# Tuning a minibinder against COP9 signalosome subunit 8

The surface this binder covered in the models had two contrasting halves. One was an acidic stretch of helix with an exposed leucine, running into a short loop. The other was a helical patch where a second leucine sat among lysines and an arginine. Both belonged to COP9 signalosome complex subunit 8 from Ciona, whose sequence here may represent a single domain.

Target sequence: MESNAPDCTEQLLQQRLAVMEDLELDSPHGKLSTEQYCEFLALYLLANDLANAKLLWKRIPGDIKSSNELKAIWEVFKAVWTHDCKGIHNTIQAYEWSVNIKKIMSEFTLSVRERYLRLVAHGYTEVKISFLAELLGVGELETCKLIESKGWSVSGAFARPVKTKLEADSVLNNEEHLEKLTQYILFLES

The 63-residue minibinder met this surface with its first and third helices.

Starting binder sequence: SQSERLRRWARMDLEEVAEEVPPSDPRFQELMRLVRELLESKDPRTDRRLYRAIMRKAAEILA

Folding the sequences together gives this model.
């Protein structure tokens, strides 16, 4: 992964967010369609821009907040905000998304998995596969396939990560995430 | 109106940040200055630019 420049996917995401921001600012009554707000909020989640997602939620008109899909996206946000790793996957899997939102949620799931794997690789020498399965939202067999494809070693019920450094753009939240993950591991082992 | 909406949004963003940082924080002081500038604006042509700056600053502080 290149550390010095955003990839084309990140550039496209930021361009789409800028379009959504301009549409909201330029609308005559400050009101987008429900479908546009769903996309806007989901794109902030994909970008891991929780601050703007929270500010956006406050701006969304109350009648639009009655939308089931928008409320479901907000449930995903709340799981991310509270560092509820199981809740993130549960909230994404519990709702049947419209076509465009489904694509965003699939990409978001992959990005969440990558972030958790990076956090674990930074913070742990060895970790239970059952814990990784919960973080990744898949079964233990799929977990083993995924982490082995990343170069991690698997021995019995445990995995040994390949050590990586955390990127600067994720540093502010990563220590809080790691602390929450550590407490969650201790809880599960009790 | 658009101007009234942007002023309302600016106040909401300021309130959200105020819950997270102390009043003495220099970033919060700058946010307050931007919000004051928007609220005192007599030229609607600048309101969009001012709100965008407010939104970006609020998100930066909350990040």
């Amino acid at each position: 992964m290149e550390s010095n420049a955003p990839d084309c996917t990140e550039q496209l995401l930021q361009q789409r967010l800028a379009v959504m921001e301009d549409l909201e600012l330029d609308s005559p009554h400050g009101k987008l369609s429900t479908e546009q707000y769903c996309e806007f909020l989901a794109l902030y989640l994909l970008a891991n821009d929780l601050a703007n997602a929270k500010l956006l939620w406050k701006r969304i008109p109350g009648d639009i907040k009655s939308s089931n899909e928008l409320k479901a996206i907000w449930e995903v946000f709340k799981a991310v905000w509270t560092h509820d790793c199981k809740g993130i996957h549960n909230t994404i899997q519990a709702y049947e998304w419209s076509v465009n939102i489904k694509k965003i949620m699939s990409e978001f799931t992959l990005s969440v998995r990558e972030r958790y794997l990076r956090l674990v690789a930074h913070g742990y020498t060895e970790v239970k596969i059952s814990f990784l399965a919960e973080l990744l939202g898949v079964g233990e067999l799929e977990t083993c396939k995924l982490i082995e494809s990343k170069g991690w070693s698997v021995s019995g019920a445990f995995a040994r990560p390949v050590k990586t450094k955390l990127e600067a753009d994720s540093v502010l939240n990563n220590e809080e995430h790691l602390e929450k993950l550590t407490q969650y591991i201790l809880f599960l082992e009790s | 109106s658009q101007s009234e909406r942007l002023r309302r949004w600016a106040r909401m963003d300021l309130e959200e940040v105020a819950e997270e940082v102390p009043p003495s924080d220099p970033r919060f002081q700058e946010l307050m200055r931007l919000v004051r500038e928007l609220l005192e604006s007599k030229d609607p042509r600048t309101d969009r630019r001012l709100y965008r700056a407010i939104m970006r600053k609020a998100a930066e502080i909350l990040a």

All structures and effects on binding described here came from computer prediction, not laboratory measurement. A script chose the swaps, and each mutant was built on and compared with the baseline, meaning the best design up to that point.

## R5Y, E16V and L62A

In the binder's first helix, R5 hydrogen-bonded to the backbone of target L25 and S27 and rested against G30, while E16 formed a salt bridge with target K54 and touched L55. Binder L62, in the third helix, also lay against target L55. Once R5Y, E16V and L62A were introduced, the predicted interaction weakened.

Y5 kept the backbone bonds and added contact with target H29. V16 touched target K54, L55 and K58 but could form no salt bridge, A62 only grazed target A51, and binder M12 lost contact with target K58. The missing charge pair and reduced cover over L55 were plausible causes, although no swap could be blamed individually.

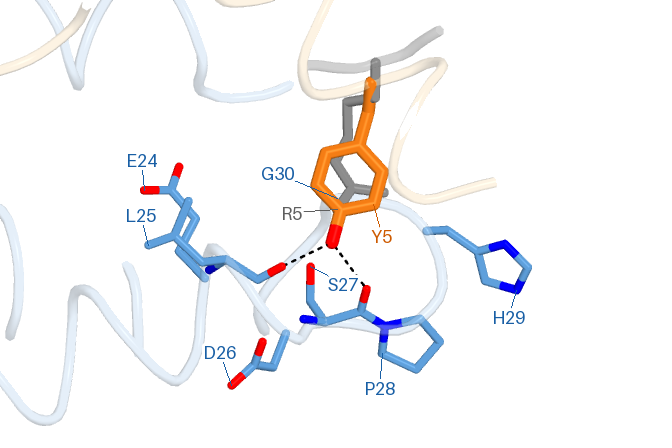
R5Y beside target residues E24 through G30, with the old side chain in gray, the new one in orange and the target's residues in blue. Throughout, dashed lines are the polar contacts of just the one model drawn; a bond that most other predictions lack is treated as absent in the text.

## D13K

Binder D13, in the first helix, sat against target L55. Predicted binding after D13K was greatly reduced.

The model could not place this mutant reliably, leaving no contacts to interpret. A long, positive lysine may have been a poor match for a patch already carrying target K54, K58 and R59.

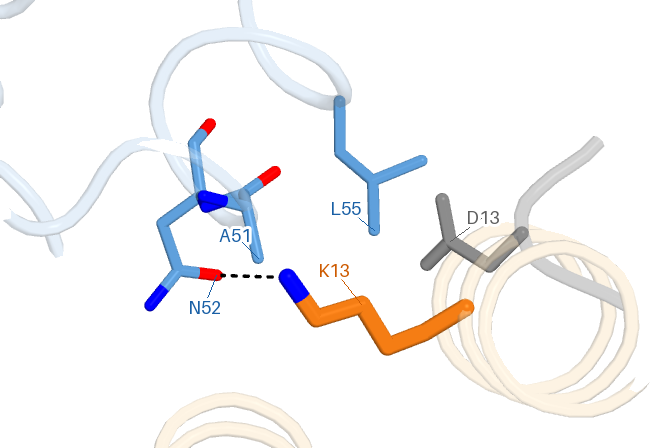
D13K with target A51, N52 and L55.

## R48K

From the binder's third helix, R48 formed salt bridges with target D22 and D26 and leaned on L25. For R48K, the model expected binding to hold about steady.

K48 retained only the bridge to target D26. A positive charge near this acidic stretch apparently mattered more than arginine's broader reach. The baseline kept R48.

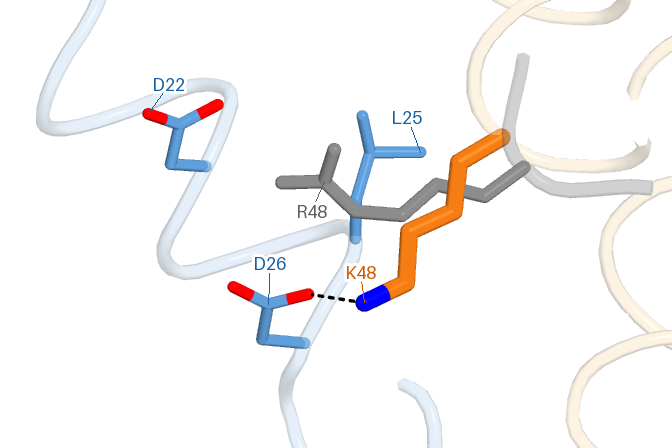
R48K with target D22, L25 and D26.

## M55R

Binder M55, in the third helix, made only glancing contact with target E21, N52, L55 and R59. With M55R present, the binder's hold on the target was predicted to tighten.

R55 formed a salt bridge with target E24, though it also came close to the like charge of target R59. The new pairing probably outweighed that repulsion, putting a loosely engaged position to work. This mutant became the baseline.

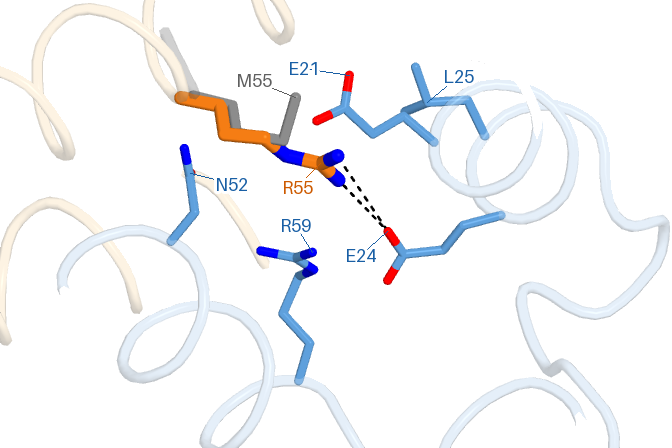
M55R with target E21, E24, L25, N52 and R59.

## L62I

Near the end of the binder's third helix, L62 covered target L55. The L62I mutant came out roughly on par with the baseline in predicted binding.

I62 touched both target A51 and L55. Isoleucine matches leucine in size and hydrophobicity, so it likely did much the same job despite branching differently. The baseline kept L62.

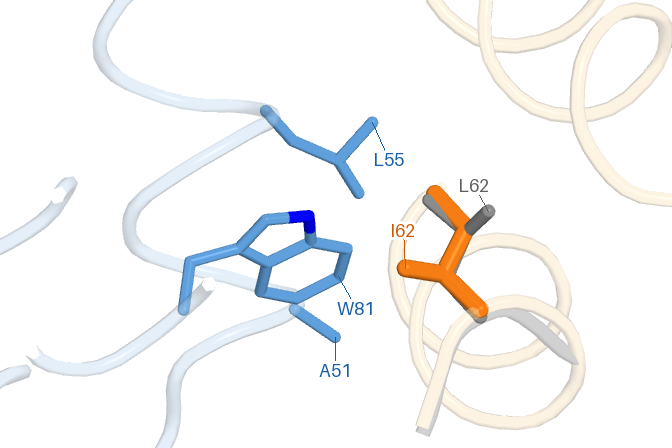
L62I with target A51, L55 and W81.

## W9D, R52I and A63L

Binder W9, in the first helix, lay against target E24 and R59. Binder R52, in the third, paired with target D22 and touched L25, while the terminal A63 brushed target A51. Once W9D, R52I and A63L were introduced, the modelled interaction weakened sharply.

D9 still touched target R59 but put a negative charge beside E24. I52 kept contact with target L25 without the salt bridge, and L63 remained marginal. Binder R5 also lost its bond to the backbone of target S27. Trading a broad ring for a small, repelled acid was a likely cost, but the accompanying swaps prevented a firm attribution.

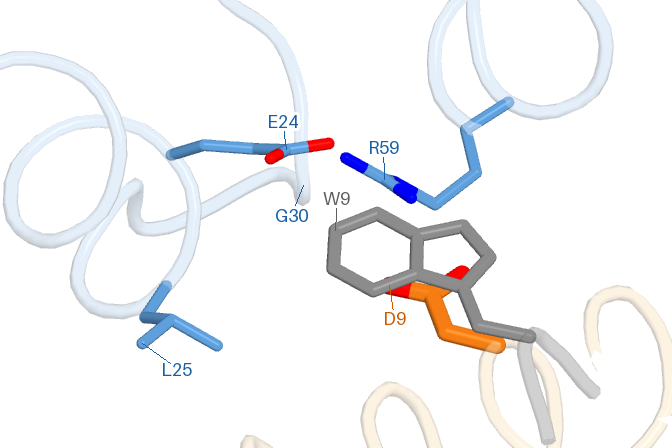
W9D with target E24, L25, G30 and R59.

## W9F

This mutant changed only binder W9, whose ring lay against target E24 and R59. Computed binding after W9F was far weaker.

F9 touched the same residues, and binder D13 even gained a salt bridge with target R59, so the contacts did not explain the drop. Perhaps the site needed tryptophan's larger surface, which neither phenylalanine nor aspartate could supply.

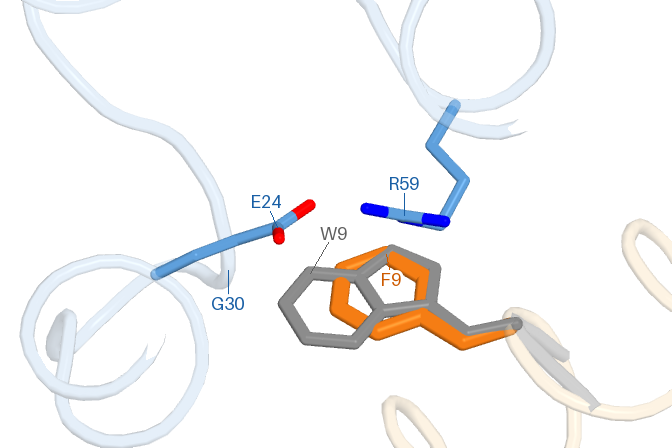
W9F with target E24, G30 and R59, the old binder laid onto the new pose.

## D13N, R48Y and L62M

Binder D13 and L62 both contacted target L55, while binder R48 bridged target D22 and D26 and touched L25. For D13N, R48Y and L62M together, the model expected binding to fall steeply.

No dependable bound arrangement emerged. The swaps removed a negative charge facing the target's basic patch and a positive one facing its acidic stretch. Either loss could have mattered, and methionine's part was unknown.

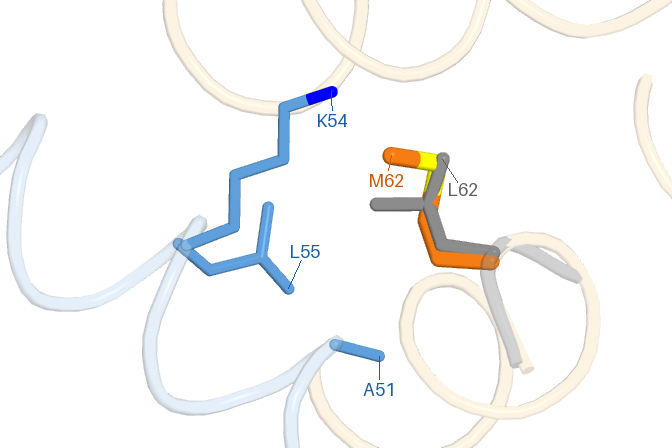
L62M with target A51, K54 and L55, the mutant laid onto the earlier design's pose.

## D13Q

Here binder D13, the neighbor of target L55, was changed alone. With D13Q present, the binder's hold was predicted to loosen considerably.

The model again found no convincing placement. Glutamine is neutral, so repulsion from an added positive charge could not account for both this result and D13K. Both swaps removed an acid and lengthened the side chain, suggesting that aspartate's charge, compactness or both suited the site.

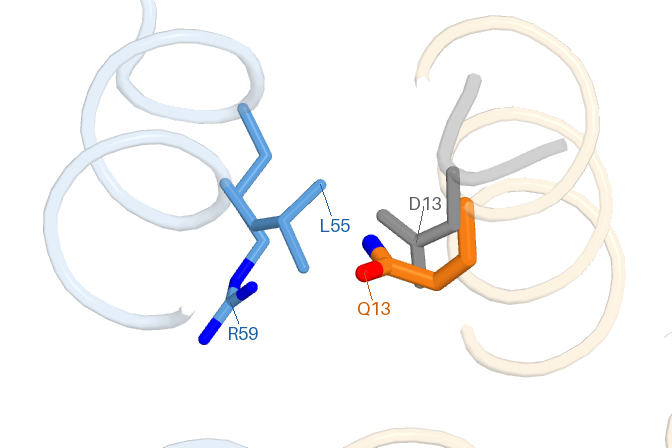
D13Q with target L55 and R59.

## L6I, E16Q and Y51E

Binder L6, in the first helix, skimmed target L25, and Y51, in the third, pressed against it. Binder E16 paired with target K54 and touched L55 and K58. The mutant carrying L6I, E16Q and Y51E was predicted to bind far more loosely than the baseline.

Its position on the target was too uncertain to read. Q16 could not form a salt bridge, and E51 replaced an aromatic ring with an acid near the target's acidic stretch. Both were plausible liabilities, but neither was isolated.

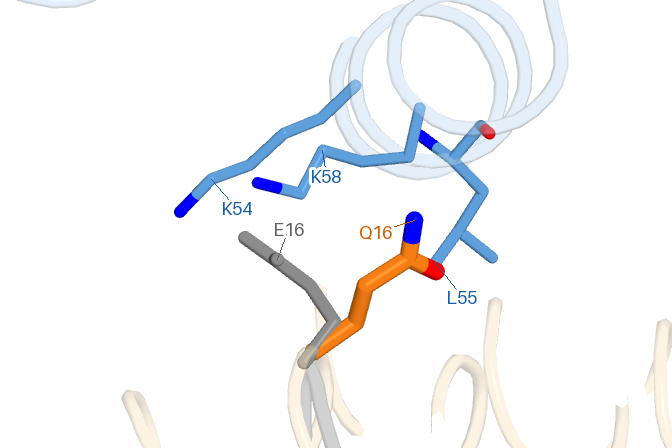
E16Q with target K54, L55 and K58, the mutant laid onto the earlier design's pose.

## R5E, D13N and Y51L

Binder R5 bonded to the backbone of target S27 and touched G30. Binder D13 met target L55, and binder Y51 met target L25. Once R5E, D13N and Y51L were introduced, the predicted interaction became much weaker.

The model did not settle on a trustworthy complex. Losing D13 might have sufficed, given the earlier single swaps, though E5 may also have been repelled by the target's nearby acids.

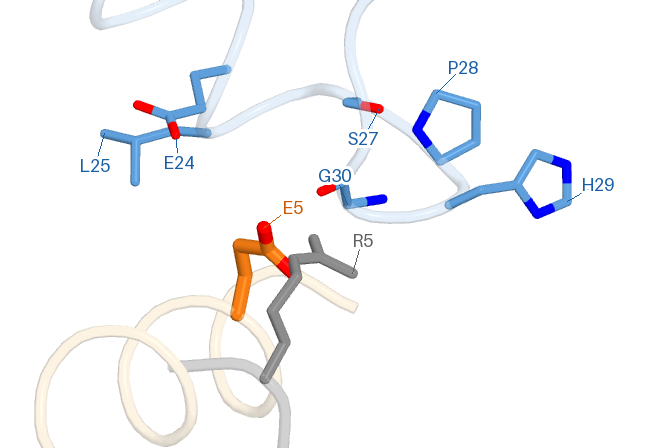
R5E with target E24, L25 and loop residues S27 through G30.

## R55E

Binder R55 formed a salt bridge with target E24 while sitting near target R59. Predicted binding after R55E was heavily reduced.

E55 did pair with target R59, but it also approached the negative charges of E21 and E24. The order at this position was therefore arginine, then methionine, then glutamate, suggesting that the target's acids dominated the local environment. A new salt bridge can come with repulsion that outweighs it.

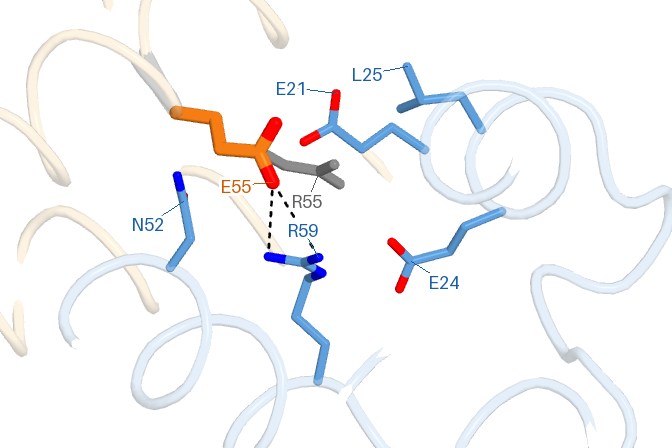
R55E with target E21, E24, L25, N52 and R59.

## D13E, Y51F and L62E

Binder D13 and L62 flanked target L55, and binder Y51 rested on target L25. For D13E, Y51F and L62E together, the model expected a large fall in binding.

No reliable pose was available. E13 preserved the charge but added length, F51 lacked tyrosine's hydroxyl, and E62 brought a charge to a hydrophobic contact. With these combined, the mutant could not show whether glutamate alone would serve at position 13.

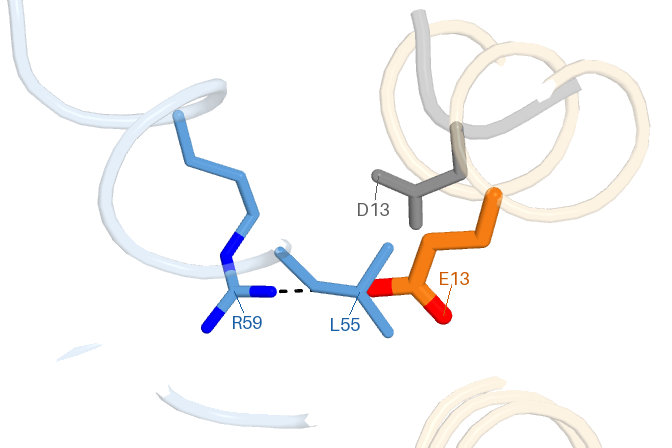
D13E with target L55 and R59.

## Q2R, R5I and R55M

Near the start of the binder, Q2 hydrogen-bonded to the backbone of target L25, and R5 bonded to that of S27 while touching G30. Binder R55 paired with target E24. With Q2R, R5I and R55M present, the predicted hold stayed about the same.

R2 preserved the backbone bond, while I5 gave up its own and nestled against target H29 and G30. M55 returned to glancing contacts, and binder Y51 gained a hydrogen bond to target R59. Since R55 had helped on its own, the other changes may have offset its removal. The baseline stayed as it was.

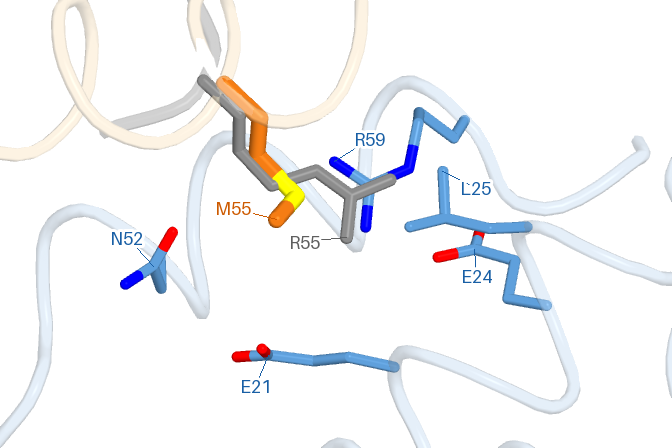
R55M with target E21, E24, L25, N52 and R59.

## M12W, R52L and R56Q

Binder M12, in the first helix, touched target K58. In the third, R52 paired with target D22 and contacted L25, while R56 had no lasting contact with the target. The mutant carrying M12W, R52L and R56Q was predicted to bind more tightly than the baseline.

W12 spread across target K58 and R59, L52 kept contact with target L25 without the salt bridge, and Q56 stayed unengaged. Binder E15 gained a bridge to target K58, and binder E19 replaced E20 as a partner of target K54. A broad aromatic ring suits the long side chains of lysine and arginine, so W12 may have contributed, but credit belonged to the set. All three swaps entered the baseline.

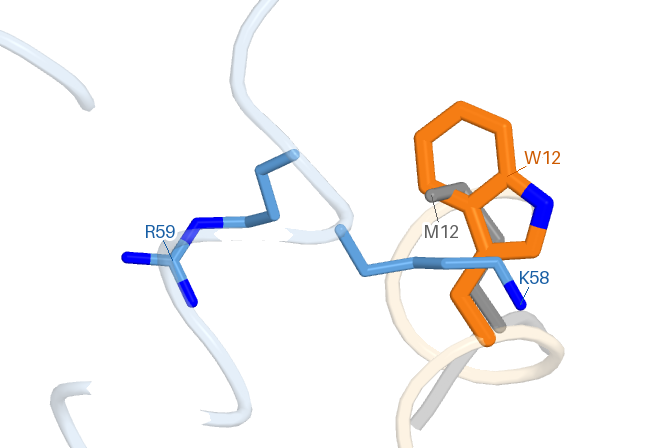
M12W with target K58 and R59.

## E19F, Y51F and L62Q

Binder E19, in the first helix, paired with target K54. Binder Y51 now only brushed target L25 and R59, and binder L62 lay against target A51 and L55. Once E19F, Y51F and L62Q were introduced, the modelled interaction weakened greatly.

The model could not dock this mutant with confidence. Removing the acid at 19 and making 62 polar could each have hurt, and the missing hydroxyl at 51 could not be ruled out.

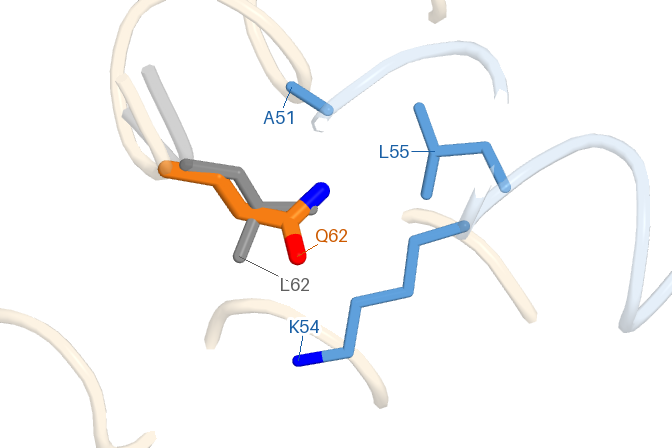
L62Q with target A51, K54 and L55.

## The resulting design

The best design overall carried M12W, R52L, M55R and R56Q. It was predicted to bind far better than the starting binder, with a confidently modelled interface.

Final binder sequence: SQSERLRRWARWDLEEVAEEVPPSDPRFQELMRLVRELLESKDPRTDRRLYLAIRQKAAEILA

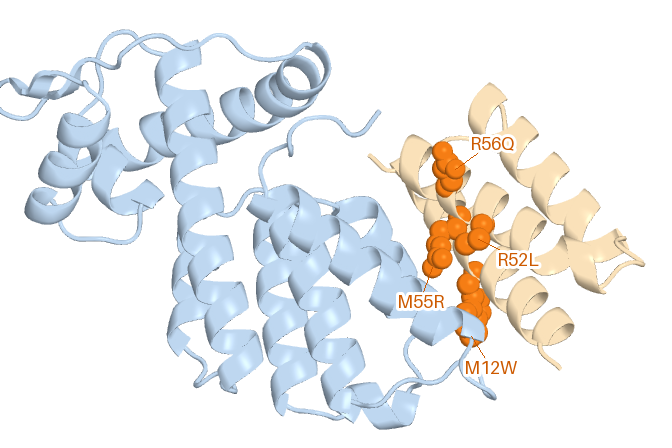
The whole final complex, with the target in pale blue, the binder in pale orange and side chains that differ from the start as orange spheres.

## What this target wants

Against the target's acidic stretch, the predictions favored positive side chains: arginine at binder position 55 for target E24, and arginine or lysine at 48 for target D26. Target L25 was met by binder L52 and by a backbone hydrogen bond from binder Q2. Binder position 5, beside the target's loop, appeared more flexible in its needs.

Against the basic patch, the favored design placed glutamates at binder positions 15, 16 and 19 to pair with target K54 and K58, and tryptophans at 9 and 12 against target R59 and its neighbors. Target L55 was covered by binder D13, E16, A58 and L62, with isoleucine about as good at 62.

The clearest things to avoid, according to the single-swap predictions, were shrinking binder W9, replacing D13 with a longer, nonacidic residue, and putting an acid at 55. Removing the acids at 16 or 19, replacing Y51, or making 62 small or polar also accompanied weaker predicted binding, but only in combinations, so those cautions were less certain.